# Designing a minibinder against an HPt domain

The target was an HPt domain-containing protein from Desulfovibrionaceae.

Target sequence: MSEHSPDCIDIPRLRQRFDDDEALLAEIFEVFTKETPIRRASIEAALADGDLERLTGLAHSLKGVAATLLAEPLRQAAQTLEKAARAGDEPAVRAAVGPVLDLLERTMACLP

Starting binder sequence: SVEKVLVRIHMRASAIVAPTSDLVAIAKKEGIDYDAVRFNAGKVKENLDTIGKLFKELEVAIKEEEAEAGQ

A model of the two together, with the target as the first chain:
């Protein structure tokens, strides 16, 4: 079972990664929180337009952000969407978007 | 540190991706939504202005680490 837990981000490990630099962590979380509604709307619009190239870029960017945040469930969901969109696999894209959007919201809710 | 400044740059650069792709999509539609243009362009500019400041901080961080390494 790769997934769980009430926390979508490994906060203790993230703090350790950045030397408990609370100012840096607050900045990273603020950028993520402010950009999430935009990312969500862009992903939904690209899906509605059938724009797989745009979805690939959006998913790739989100995968990188999730990796930086140690948000592994979100990173895996973004990676799945990226691979599906890059391959032109429309059924896989449709299956992968929901989990990405859900984890975006849950990851935001996990932020301190 | 150099790493922390690079992480901040990464986060800001990543935050540009969605609004820039949205600007391209807006430009393709019949009848441009100028409020959406202003919103997305504003997000792009805010992040670019911050990245510009971060490049200055990066130079400072590099010099500090070089000085520490050279002792």
């Amino acid at each position: 079972m790769s997934e769980h837990s009430p926390d979508c981000i490994d906060i203790p490990r993230l703090r350790q990664r950045f030397d408990d630099d609370e100012a840096l962590l607050a900045e990273i979380f603020e950028v993520f929180t402010k950009e999430t509604p935009i990312r969500r709307a862009s992903i939904e619009a690209a899906l509605a337009d059938g724009d797989l190239e745009r979805l690939t870029g959006l998913a790739h960017s989100l995968k990188g952000v999730a990796a930086t945040l140690l948000a592994e469930p979100l990173r895996q969901a973004a990676q799945t969407l990226e691979k599906a969109a890059r391959a032109g696999d429309e059924p896989a894209v449709r299956a992968a978007v929901g989990p990405v959007l859900d984890l975006l919201e849950r990851t935001m809710a996990c932020l301190p | 540190s150099v790493e922390k400044v690079l992480v901040r740059i990464h986060m800001r650069a990543s935050a540009i991706v969605a609004p820039t792709s949205d600007l391209v999509a807006i430009a393709k539609k019949e009848g441009i939504d100028y409020d959406a243009v202003r919103f997305n362009a504003g997000k792009v500019k805010e992040n670019l202005d911050t990245i510009g400041k971060l490049f200055k901080e990066l130079e400072v961080a590099i010099k500090e680490e070089e000085a520490e390494a050279g002792q």

All structures and changes in binding described here were computed, not measured.

## The middle of the binder's first helix

The first variant changed binder Arg12 to Asp and Pro19 to Gly, and predicted affinity was far lower than for the starting design. Arg12 had rested against target Val31, while Pro19 had only grazed target Ile38. No reliable complex emerged. Aspartate may have repelled nearby target Glu27, or flexible glycine may have loosened the helix.

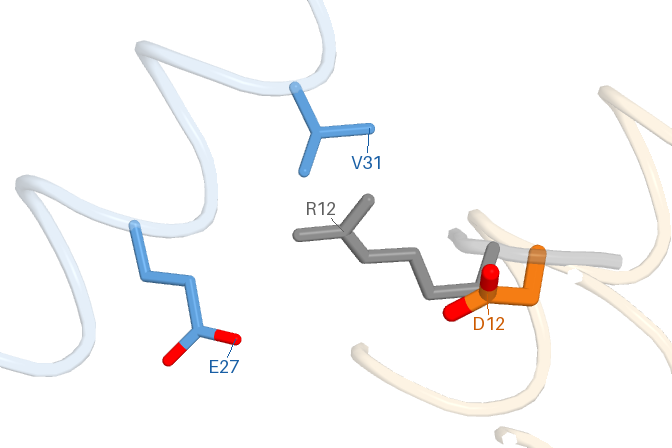
Binder Arg12 to Asp near target Glu27 and Val31, with the old side chain gray, the new one orange and target residues blue. Dashes in these pictures mark polar contacts in a single prediction; the text follows the consensus of the predictions, so the two can differ.

Mutating His10 to Phe and Arg12 to His in the starting design was predicted to strengthen binding. His10 had hydrogen-bonded to target Thr68 and the Gly64 backbone. Phe10 gave up those bonds but still touched both residues and added target Val65, suggesting that this patch suited a nonpolar ring. His12 kept the contact with target Val31 and gained a hydrogen bond to Glu27. Either mutation could have been responsible, and this variant became the current lead.

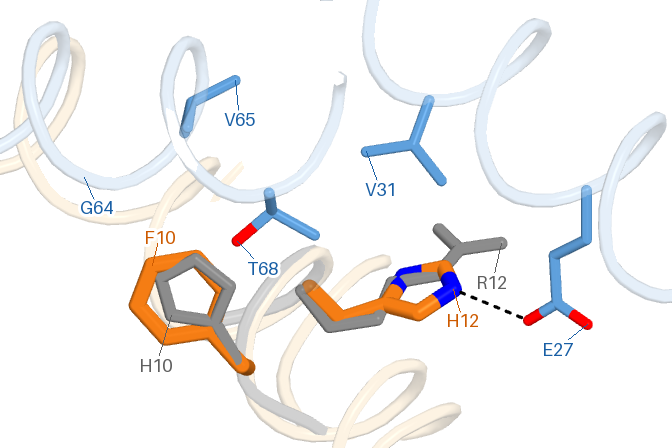
Binder His10 to Phe and Arg12 to His, with target Glu27, Val31, Gly64, Val65 and Thr68.

Met11 to Trp with His12 to Asn was expected to reduce affinity sharply relative to the current lead. Binder Met11 had nestled among target Ile28, Val31, Val65 and Thr68, with His12 beside target Glu27 and Val31. The variant could not be placed with confidence. A rigid indole plausibly did not fit where flexible methionine had, although losing the histidine may also have mattered.

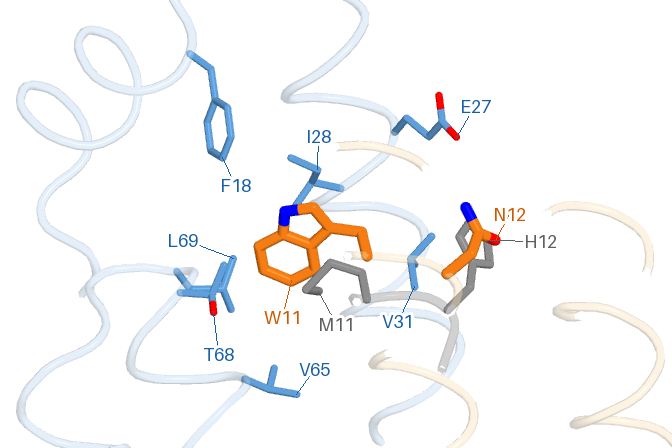
Binder Met11 to Trp and His12 to Asn, with target residues including Glu27, Ile28, Val31, Val65 and Thr68.

Predicted affinity was lower for Phe10 to Leu combined with Phe39 to Lys, on the binder's second helix. Leu10 reached target Thr68 but no longer Gly64 or Val65, and Lys39 lost the hold that phenylalanine had on target Ile38. Each mutation removed nonpolar contact, a likely reason for the decline.

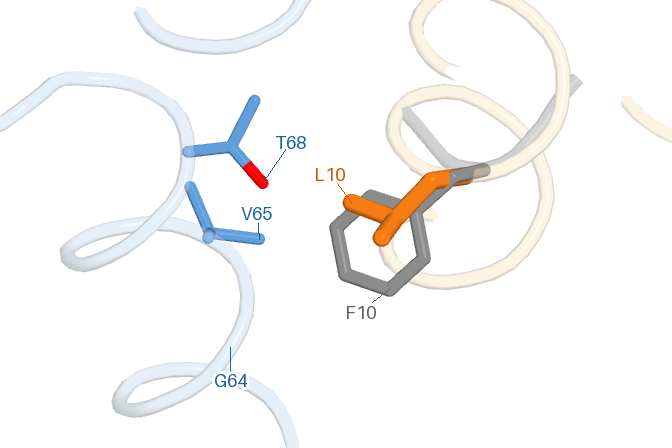
Binder Phe10 to Leu beside target Gly64, Val65 and Thr68.

Arg8 to Gly and Asp22 to Pro together were expected to hurt binding badly. Binder Arg8 had lain against target Leu24 and formed a salt bridge with Glu27, while binder Asp22 had hydrogen-bonded to target Ser42 and paired with Arg54. No dependable bound structure was obtained. Neither replacement could supply those polar side-chain interactions, and both residue types tend to destabilize helices.

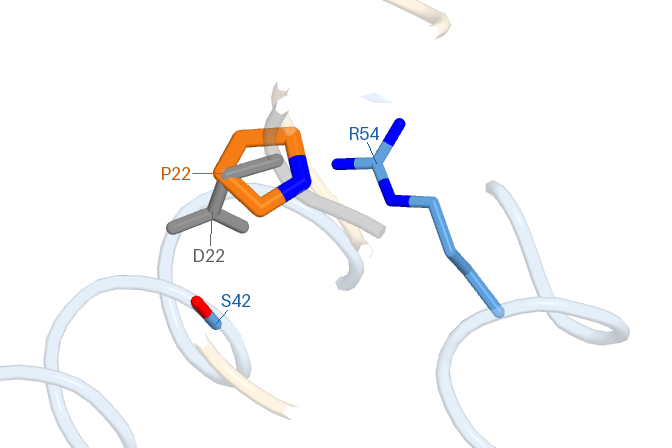
Binder Asp22 to Pro near target Ser42 and Arg54.

The variant carrying Ala15 to His and Ala18 to Tyr had much lower predicted affinity. These binder alanines had sat against target Glu35 and Arg39, respectively. The new complex was too uncertain to interpret, but rings in place of methyl groups may have held the binder's helix away from the target.

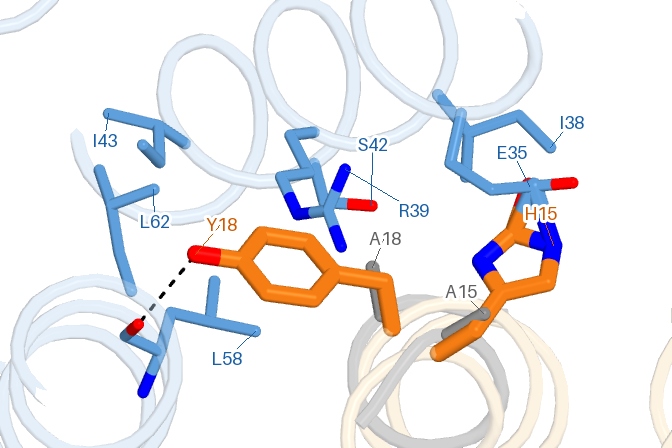
Binder Ala15 to His and Ala18 to Tyr, with target residues including Glu35, Ile38, Arg39 and Leu58.

## Around target Arg39 and Arg54, and the binder's outer surface

Ser14 to Ala, paired with Lys43 to Gln on the second helix, was expected to enhance affinity. Binder position 14 kept its backbone hydrogen bond to target Arg39, which needed no hydroxyl, and position 43 stayed against target Ile38. Elsewhere, binder Ser21 gained a hydrogen bond to target Arg54, while binder Val7 and Met11 lost touch with target Ile28 and Val31, respectively. These contacts did not clearly explain the gain. Both mutations entered the current lead.

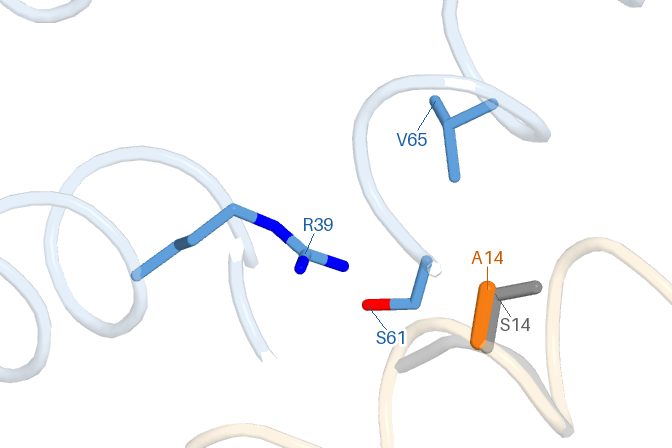
Binder Ser14 to Ala with target Arg39, Ser61 and Val65.

With Thr20 to Phe and Asp22 to Asn, predicted affinity was higher. Binder position 20 made no lasting target contact before or after. Asn22 kept the hydrogen bond to target Ser42 and replaced the salt bridge to Arg54 with a hydrogen bond, so a neutral polar group apparently sufficed. Binder Pro19 also settled against target Ile38. The effects of the two mutations could not be separated, and both were carried forward.

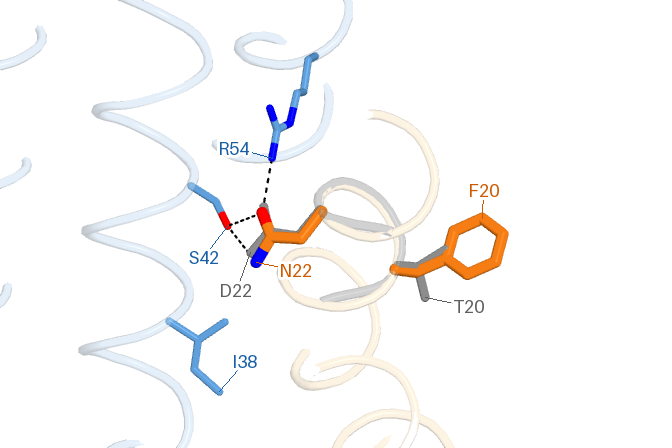
Binder Thr20 to Phe and Asp22 to Asn, with target Ile38, Ser42 and Arg54.

Gly31 to Asp in the binder's loop and Lys63 to Ala in its second helix left predicted affinity essentially unchanged. Neither position engaged the target consistently in either form, which probably explained the tolerance. The mutations were not kept.

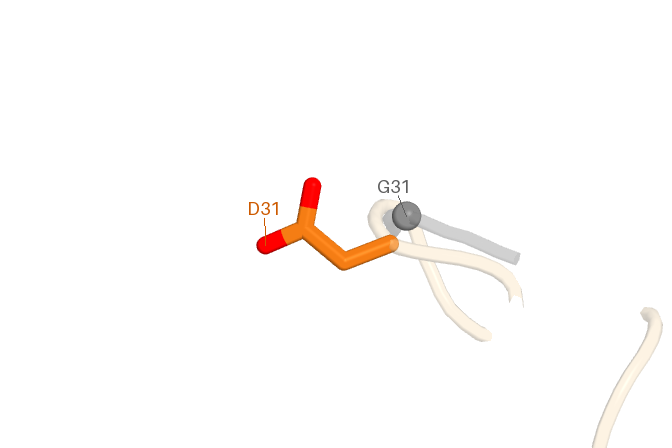
Binder Gly31 to Asp, with no target residue close enough to show.

Glu3 to Arg with Ala14 to Leu was predicted to weaken binding. Binder Glu3 had only brushed target Arg17, and Arg3, now of like charge, found no stable partner. Leu14 retained the backbone bond to target Arg39 and added contacts with Ser61, Gly64 and Val65. However, binder Phe10 and Met11 both lost target Val65, although Met11 regained Val31. Leucine may have won its contacts by displacing its neighbors.

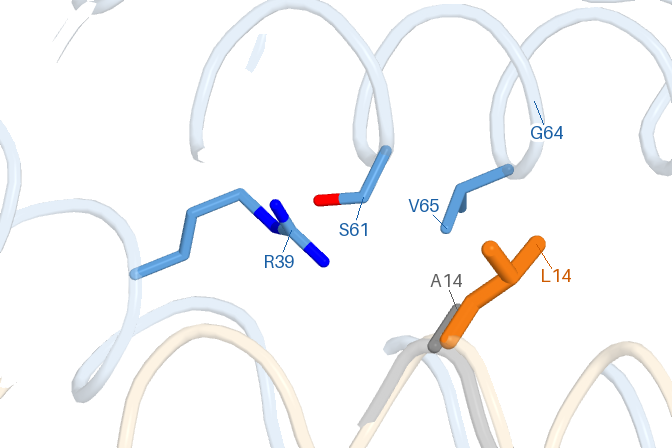
Binder Ala14 to Leu with target Arg39, Ser61, Gly64 and Val65.

## The surface from target Ile38 to Ser61

Changing Pro19 to Trp and Ser21 to Gln was expected to reduce affinity greatly. Trp19 touched target Lys34 as well as Ile38, while Gln21 left target Arg54 for Leu58. Binder Lys4 gained contacts with target Phe18 and Asp19, but binder Ala15, Val17 and Ala18 parted from target Glu35, Ser61 and Ile38, respectively. The larger side chains seemed to have levered the middle of the helix out of position.

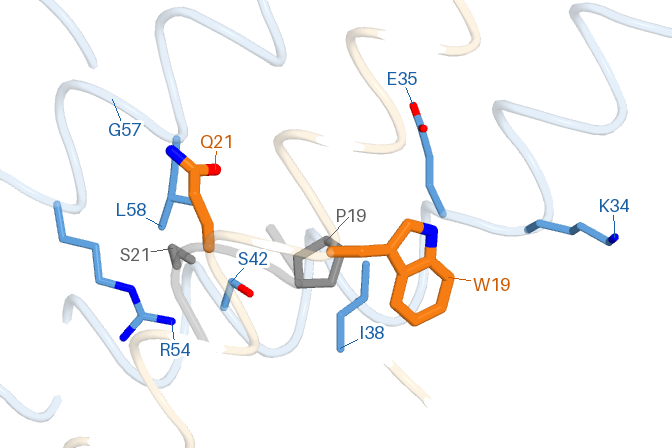
Binder Pro19 to Trp and Ser21 to Gln, with target residues including Lys34, Ile38, Arg54 and Leu58.

Arg8 to His with Ser21 to Tyr lowered predicted affinity. His8 stayed against target Leu24 and Glu27, but a hydrogen bond replaced the salt bridge. Tyr21 spread over target Arg54, Gly57 and Leu58 without serine's hydrogen bond to Arg54. Binder His12 and Asn22 also lost their hydrogen bonds to target Glu27 and Arg54, respectively. Added packing, including binder Lys4 on target Phe18 and binder Met11 on target Val31, apparently did not repay these polar losses.

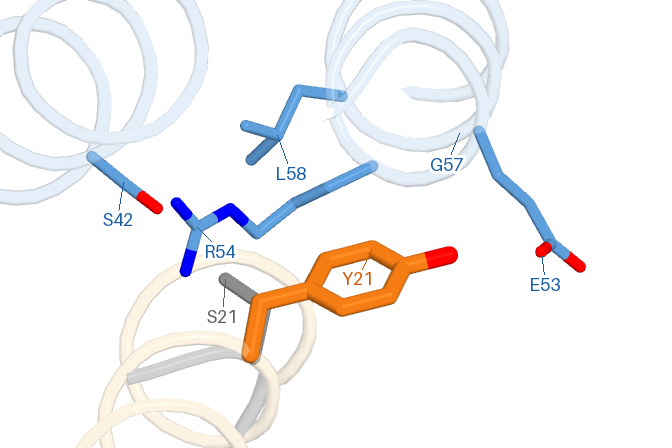
Binder Ser21 to Tyr, with target residues including Arg54, Gly57 and Leu58.

The pairing of Val17 to Tyr and Phe39 to Met was predicted to weaken binding severely. Val17 had touched target Ser61, and Tyr17 extended to Gly57 and Leu58 too, while the backbone hydrogen bond of binder Ala14 switched from target Arg39 to Ser61. Met39 scarcely reached target Ile38. A shifted first helix, poorer support from the second, or both could have been the cause.

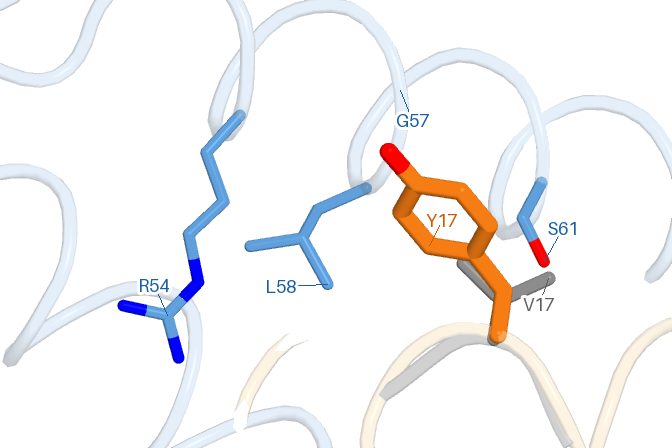
Binder Val17 to Tyr with target Arg54, Gly57, Leu58 and Ser61.

## Along the first helix from its amino terminus

Glu3 to Asp together with Arg8 to His was expected to hurt binding. The shorter Asp3 lost the marginal contact with target Arg17. His8 still lay against target Leu24 and Glu27 but made no salt bridge, and binder His12 lost its hydrogen bond to Glu27. Both His8 variants shared these losses at Glu27, suggesting that arginine's reach and charge mattered.

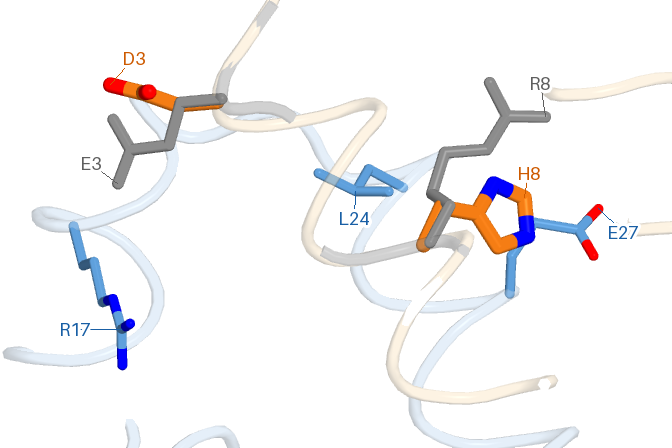
Binder Glu3 to Asp and Arg8 to His, with target Arg17, Leu24 and Glu27.

Predicted affinity fell with Phe10 to Gln and Phe39 to Val. In the current lead, Phe10 covered target Gly64 and Val65; Gln10 instead hydrogen-bonded to Thr68. The smaller Val39 lost contact with target Ile38. Even with a new backbone hydrogen bond from binder Ala15 to target Glu35, polar contacts seemed a poor exchange for aromatic packing.

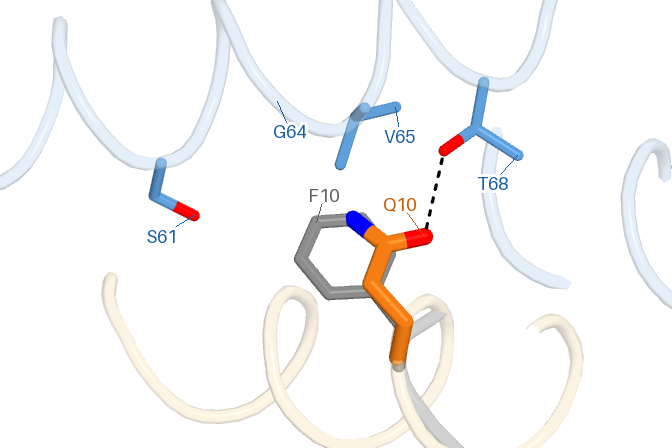
Binder Phe10 to Gln with target Ser61, Gly64, Val65 and Thr68.

Phe10 to Ser with Ala15 to Leu was expected to reduce affinity by a large margin. Ser10 gave up target Gly64 and Val65 and only skimmed Thr68. Leu15 kept target Glu35 and reached Val31, but binder His12 lost its own contact there. The missing ring probably mattered, and leucine may also have crowded a neighbor, as proposed for position 14.

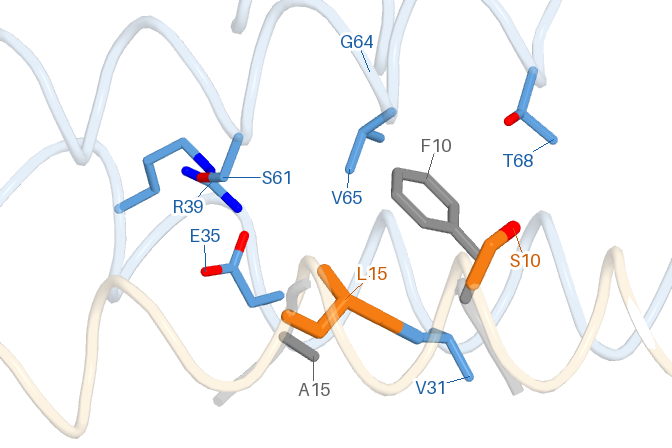
Binder Phe10 to Ser and Ala15 to Leu, with target residues including Val31, Glu35, Gly64, Val65 and Thr68.

For Val17 to Asn and Pro19 to Phe, predicted affinity was far lower. Asn17 hydrogen-bonded to target Ser61 where valine had packed, and Phe19 touched target Glu35 as well as Ile38. Binder Lys4 gained target Phe18 and Asp19 as packing partners, and binder Phe10 gained Thr68. Yet binder Ala15, Ala18 and Ser21 lost their packing against target Glu35, Ile38 and Arg54, respectively. The resemblance to the Trp19 variant suggested that a large ring at position 19 unseated this stretch.

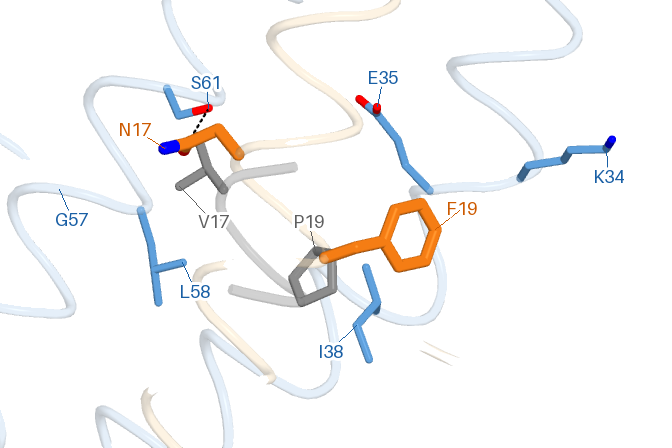
Binder Val17 to Asn and Pro19 to Phe, with target residues including Glu35, Ile38 and Ser61.

Lys4 to Gln combined with Phe10 to Leu was predicted to weaken binding greatly. Binder Lys4 had formed salt bridges with target Asp19 and Asp21; neutral Gln4 hydrogen-bonded only to Asp19, while staying against target Leu24. Leu10 made no persistent target contact. Lost charge pairing and lost coverage of target Gly64 and Val65 may both have contributed.

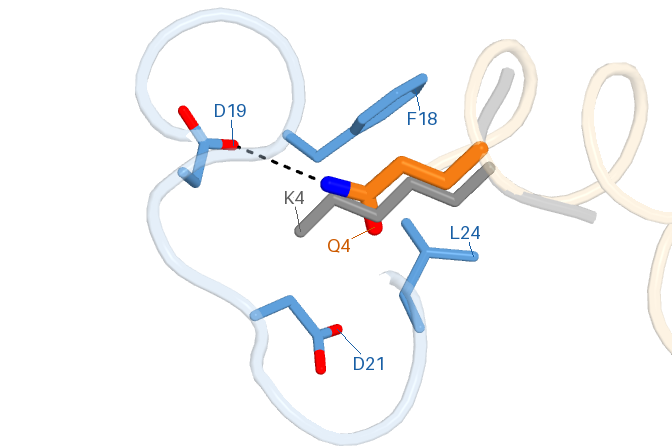
Binder Lys4 to Gln with target Phe18, Asp19, Asp21 and Leu24.

## The interface as a whole

The best design carried His10 to Phe, Arg12 to His, Ser14 to Ala, Thr20 to Phe, Asp22 to Asn and Lys43 to Gln. Its predicted affinity was far higher than that of the starting design, and its interface was modelled with confidence.

Final binder sequence: SVEKVLVRIFMHAAAIVAPFSNLVAIAKKEGIDYDAVRFNAGQVKENLDTIGKLFKELEVAIKEEEAEAGQ

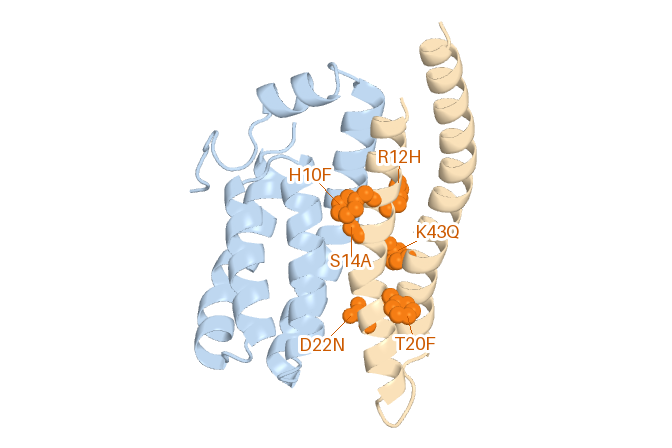
The final complex, with the target pale blue, the binder pale orange and side chains that differ from the start as orange spheres.

Because mutations came in pairs, preferences at single positions remained inferences. The binder's first helix carried most of the interface. The predictions favored long, positive side chains at binder positions 4 and 8, facing target Asp19, Asp21 and Glu27. They also favored a nonpolar center, with binder Val7 on target Phe18, an aromatic Phe10 over target Gly64 and Val65, and a flexible Met11 among target Ile28, Val65 and Thr68. Alongside, binder His12 linked target Glu27 and Val31.

Farther along, the predictions favored compact residues at binder positions 14, 15, 17, 18 and 19, then small hydrogen-bonding ones at 21 and 22, near target Ser42 and Arg54. From the second helix, binder Phe39 and Gln43 covered target Ile38, and binder Glu46, never mutated, formed a salt bridge with target Lys34.

The changes to avoid, by these predictions, were removing the positive charges at binder positions 4 and 8, replacing the rings at 10 and 39, introducing glycine or proline into the first helix, and adding bulk where that helix already lay close to the target, even when the larger residue made new contacts of its own.